Side-chain replacements in an antibody Fv directed at an antibiotic biosynthesis monooxygenase

A helical glutamine, set between a leucine and an aspartate, marked the site examined on the target, an antibiotic biosynthesis monooxygenase from the Terrabacteria group. All structures and binding effects described here were computed, not measured in the laboratory.

Target sequence: MSEITVVATIHPKPGHADALIREMQANAANVHNEPGCLHYTYHRGIDDPDAIVVIERWASEAALQDHAAAPHMAAFSARAQEHRDAPADVVRYEMVPIDGDPAKSHF

Starting Fv: VH: EVQLQQFGAELVKPGASVKISCKASGYGFDYPNIDWVKQSHGKSLEWIGDINGYNGKPVYNQKFKGKATLTVDKSSSTAYMELRSLTSEDTAIYYCARRFQGAFLHWGQGTSVTVSS VL: DIVMTQSPSSLSVSAGEKVTMSCKSSQSLFDSDKNKNYLAWYQQKPGQPPKLLISGASTRESGVPDRFTGSGSGTDFTLTISSVQAEDLAVYYCQNSLDEPSTFGAGTKLELK

The prefixes H: and L: denote the binder's heavy and light chains, and target residues carry no prefix. Numbering is sequential along each chain. Each trial modified the best design so far, called the template, and was compared with it.

Trial 1 assessed H:F100K, in CDR-H3, and the variant was predicted to underperform the template. Neither it nor the starting Fv could be placed reliably on the target, so contacts could not explain the result.

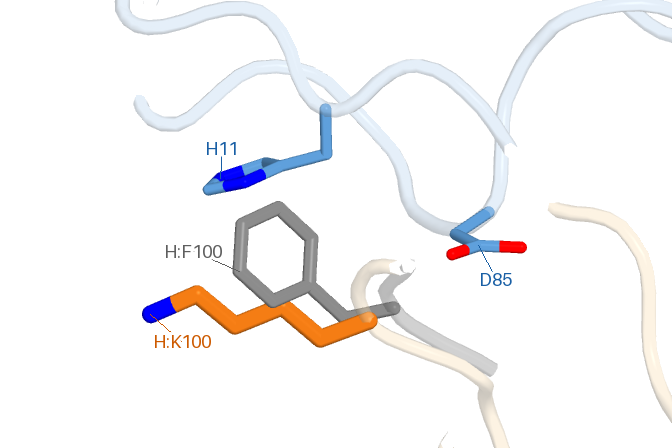
H:F100K near target H11 and D85, with the earlier binder overlaid on the new pose, the old side chain in gray, the new one in orange and target residues in blue. Dashes in these pictures mark polar contacts in a single prediction; the text counts only contacts that most of the models share.

Trial 2 introduced H:Y54F, in CDR-H2, and predicted binding improved. The Fv now adopted a defined pose, with the phenylalanine against V90 and R92. A ring without a hydroxyl may have better suited the valine and the aliphatic stretch of the arginine, although no reliable tyrosine pose was available for comparison. This variant became the template.

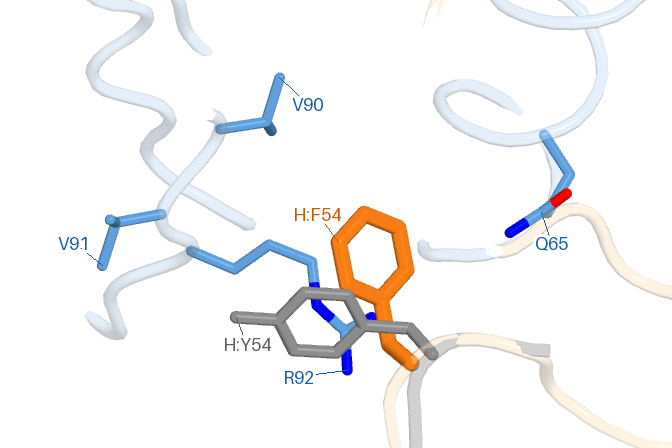
H:Y54F with target Q65, V90, V91 and R92.

In trial 3, H:F54V + H:R98G counted as a loss for predicted binding. The smaller valine still reached R92 but no longer V90. H:R98 had hydrogen-bonded to the backbone and side chain of Q65 and rested against A69, whereas glycine made no lasting contact. A new contact between H:Y27 and A69 evidently did not compensate, and either replacement could have been responsible.

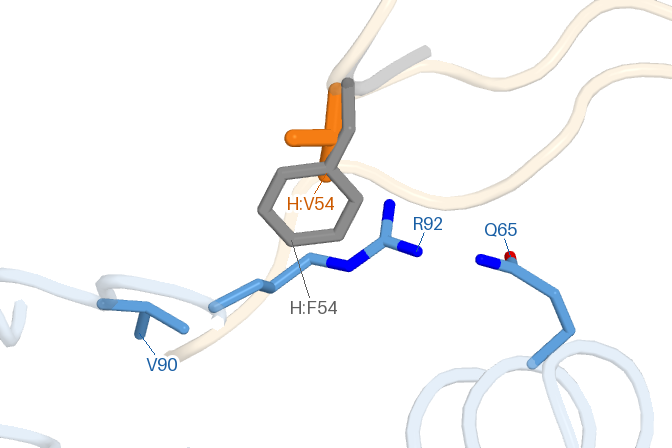
H:F54V with target Q65, V90 and R92.

In the H:N52Y variant of trial 4, modelled binding was far weaker than in the template. The asparagine, in CDR-H2, had formed a hydrogen bond with E61, and with tyrosine no reliable pose remained. The bulky ring probably could not be accommodated where the short amide had met the carboxylate.

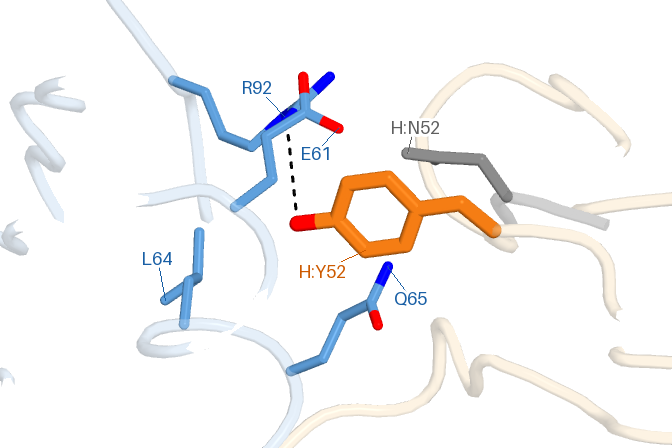
H:N52Y with target E61, L64, Q65 and R92.

When the binder carried H:N33V, in trial 5, its predicted affinity fell. This CDR-H1 asparagine had lain against Q65 and hydrogen-bonded to it through both backbone and side chain. Valine preserved only the packing, suggesting that the glutamine was better served by a polar partner.

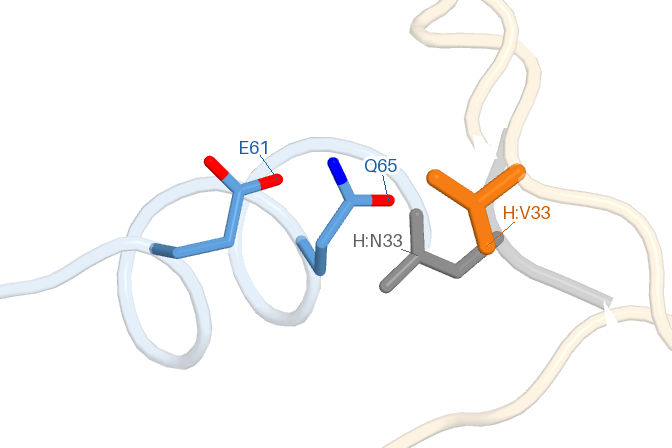
H:N33V with target E61 and Q65.

Trial 6 assessed H:F29G + H:R98K, which was predicted to underperform the template. H:F29 had contacted A68 and V90, and H:R98 had engaged Q65 and A69, but the variant had no dependable pose. Glycine removed an aromatic ring and may have loosened CDR-H1, while lysine retained the charge of arginine without its hydrogen-bonding geometry. Their effects could not be separated.

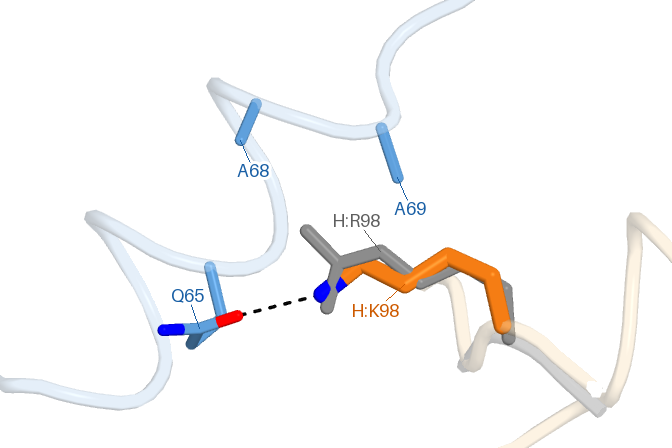
H:R98K with target Q65, A68 and A69.

Introducing H:G28W in trial 7 improved computed binding. The CDR-H1 glycine had only grazed S77. Tryptophan lay against I10, M73, F76, S77, R84 and A88, and its backbone hydrogen-bonded to R84 and to the backbone of A88. Nearby, the H:G26 backbone gained a hydrogen bond to S77. The indole appeared to fill a largely nonpolar patch that had been vacant, and the replacement was carried forward.

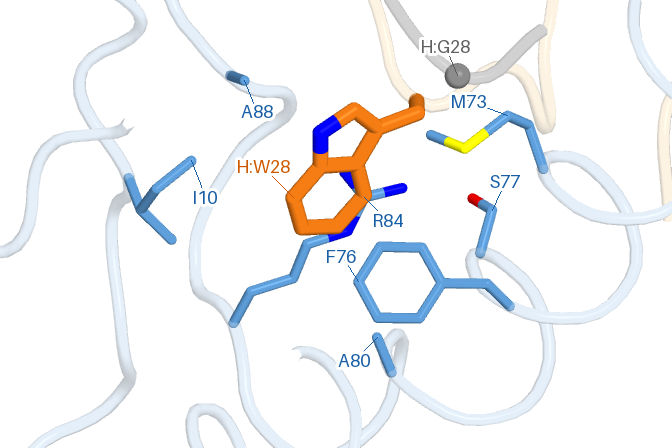
H:G28W with target I10, M73, F76, S77, A80, R84 and A88.

In trial 8, H:N52R + H:F54Q was unfavorable for predicted binding. Arginine leaned on Q65, and the hydrogen bond to E61 was lost. H:F54 had by this stage covered L64 as well as V90 and R92, whereas glutamine contacted D89 and V90 and hydrogen-bonded to the V90 backbone. The Fv also moved, so that H:W28 left I10 and reached D85, A86 and P87, H:V2 left A74, and H:G26 lost its bond to S77. The new contacts apparently did not make up for the old.

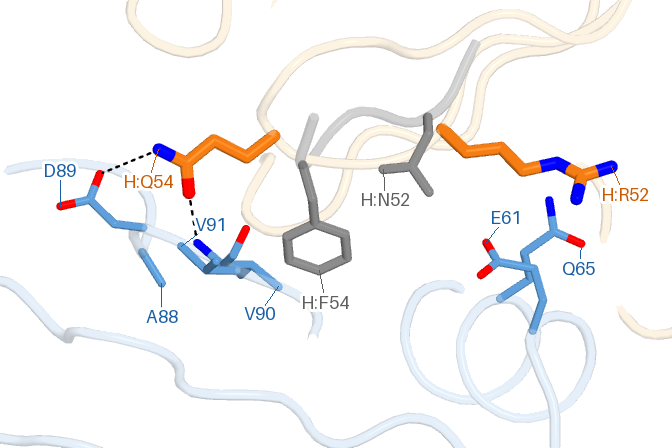
H:N52R + H:F54Q with target E61, Q65, D89 and V90, the earlier binder overlaid on the new pose.

In the H:F29Y + H:F100Y variant of trial 9, modelled binding was stronger than in the template. H:Y29 retained A68 and V90 and added both packing and a hydrogen bond with H67. H:Y100 covered D66, A69, A70 and P71, as phenylalanine had. Meanwhile, H:W28 gained A80 and lost its packing and backbone bond with A88. The bond to H67 was a plausible source of the gain, but neither replacement was tested alone. Both entered the template.

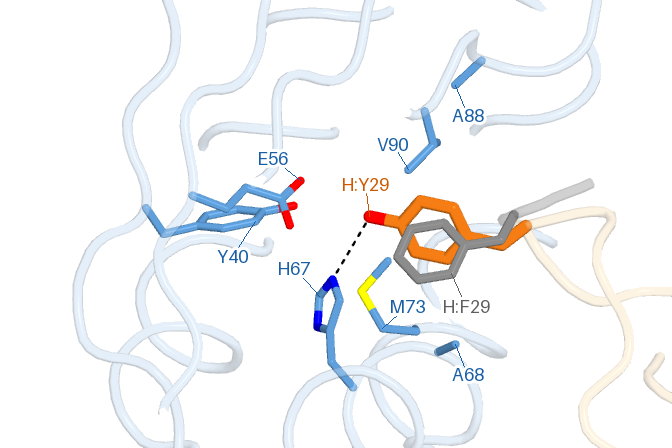
H:F29Y with target Y40, E56, H67, A68, M73, A88 and V90.

With H:Y100D, in trial 10, predicted affinity fell sharply. The ring that had spanned D66, A69, A70 and P71 was gone, and the Fv could no longer be positioned with confidence. Lost packing and repulsion between the new carboxylate and D66 probably both contributed.

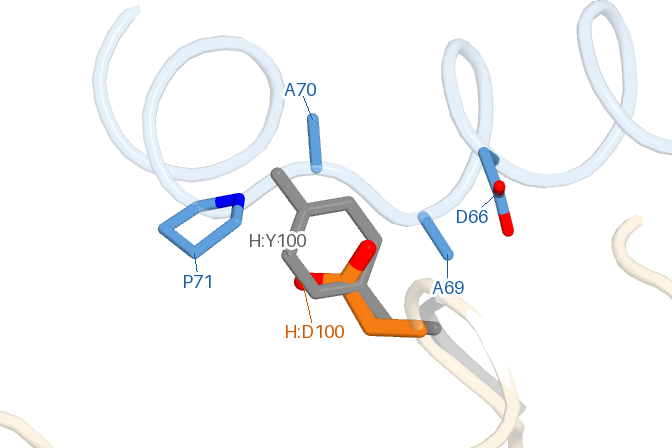
H:Y100D overlaid on the earlier pose, with target D66, A69, A70 and P71.

Trial 11 assessed L:N35I, and the variant was predicted to perform much like the template. Neither side chain at this CDR-L1 position made persistent contact with the target, which likely explained why the change in polarity mattered little. The replacement was not retained.

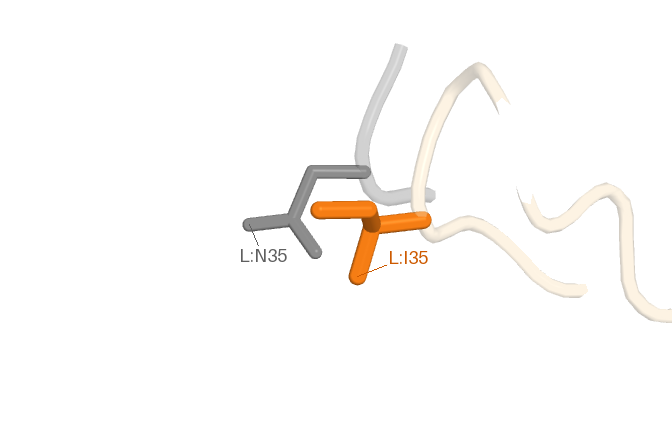
L:N35I, with no target residue near enough to be drawn.

Introducing H:Q101R + H:L105A in trial 12 brought a decline in computed binding. Arginine preserved the hydrogen bond from the CDR-H3 backbone to D66 and added contact with P35, but alanine could not reach P71 as leucine had. The acidic H:D30 also came close to the similarly charged D89. Lost packing or this repulsion may have been the cause, although neither replacement was isolated.

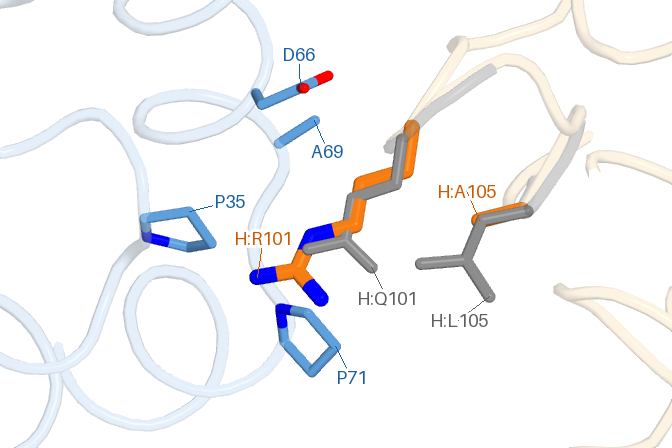
H:Q101R + H:L105A with target P35, D66, A69 and P71.

In trial 13, H:Y100E amounted to a large loss for predicted binding. As with aspartate, the tyrosine's contacts gave way to an unresolved pose. A longer acid thus offered no rescue, consistent with a surface that preferred a ring and disfavored negative charge beside D66.

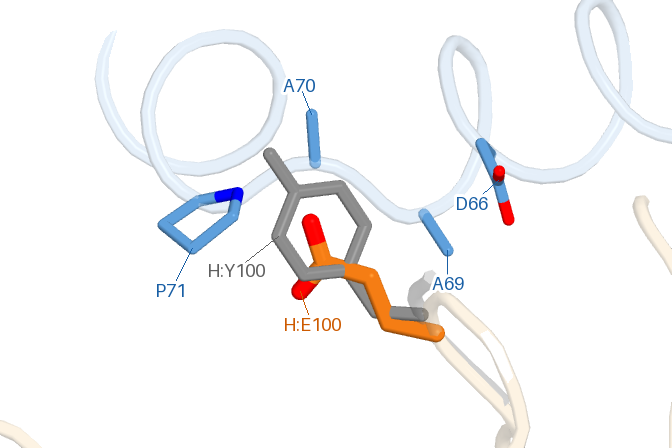
H:Y100E with target D66, A69, A70 and P71.

In the H:F54Q variant of trial 14, modelled binding was weaker than in the template. Phenylalanine had rested on L64, V90 and R92, whereas glutamine merely brushed R92. Tested here without H:N52R, the flexible polar side chain appeared a poor match for this mostly hydrophobic patch.

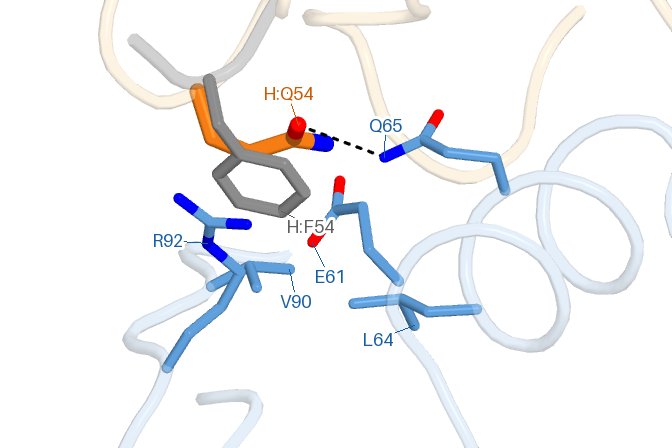
H:F54Q with target E61, L64, Q65, V90 and R92.

When the binder carried H:Q101H, in trial 15, its predicted affinity held roughly steady. Histidine kept the backbone hydrogen bond to D66 and added packing and a side-chain hydrogen bond with the same residue. The contacts did not explain why no gain followed, and the template kept its glutamine.

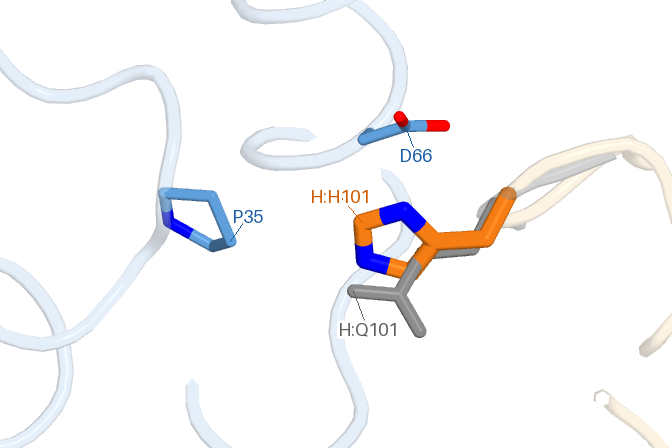
H:Q101H with target P35 and D66.

Trial 16 assessed H:G26D, which was predicted to underperform the template. The glycine backbone had hydrogen-bonded to S77, which aspartate scarcely reached. H:W28 also lost S77, and H:R98 lost its hydrogen bond to Q65, although the backbone bond between H:W28 and A88 returned and H:H106 met A69. Adding a side chain may have altered the course of CDR-H1 and disturbed contacts beyond it.

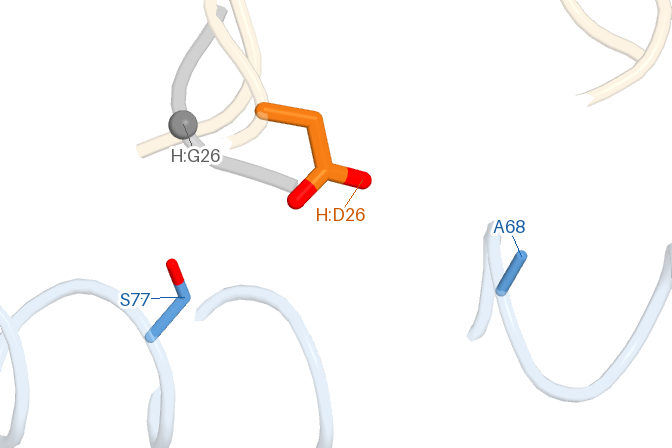
H:G26D with target A68 and S77, the earlier binder overlaid on the new pose.

The best design overall was that of trial 9, carrying H:G28W + H:F29Y + H:Y54F + H:F100Y. It was predicted to bind far better than the starting Fv, and its interface was modelled with moderate confidence.

Final Fv: VH: EVQLQQFGAELVKPGASVKISCKASGYWYDYPNIDWVKQSHGKSLEWIGDINGFNGKPVYNQKFKGKATLTVDKSSSTAYMELRSLTSEDTAIYYCARRYQGAFLHWGQGTSVTVSS VL: DIVMTQSPSSLSVSAGEKVTMSCKSSQSLFDSDKNKNYLAWYQQKPGQPPKLLISGASTRESGVPDRFTGSGSGTDFTLTISSVQAEDLAVYYCQNSLDEPSTFGAGTKLELK

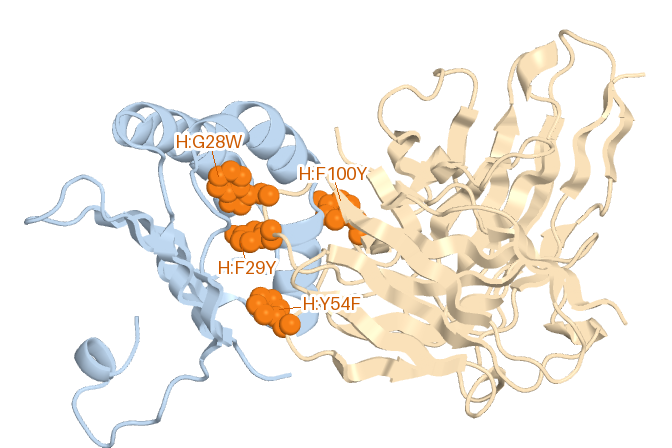
The final complex, with the target in pale blue, the binder in pale orange and side chains that differ from the start as orange spheres.

Taken together, the predictions favored a heavy-chain interface of aromatic side chains supported by specific polar contacts. The preferred rings were tryptophan at H:28 against M73, F76, S77, A80 and R84, and phenylalanine at H:54 against L64, V90 and R92. Tyrosines were favored as a pair at H:29, beside H67, A68 and V90, and at H:100, across D66, A69, A70 and P71. The predictions also favored keeping asparagine at H:52 for E61 and at H:33 for Q65, and glycine at H:26 for its backbone bond to S77. Support for arginine at H:98, facing Q65 and A69, and leucine at H:105, facing P71, came only from combined replacements.

The predictions argued most strongly against acidic residues at H:100 and tyrosine at H:52. They also disfavored lysine at H:100, tyrosine or glutamine at H:54, valine at H:33 and aspartate at H:26. They showed no clear benefit from a hydrophobic residue at L:35, away from the interface, or from extra contact between H:101 and D66.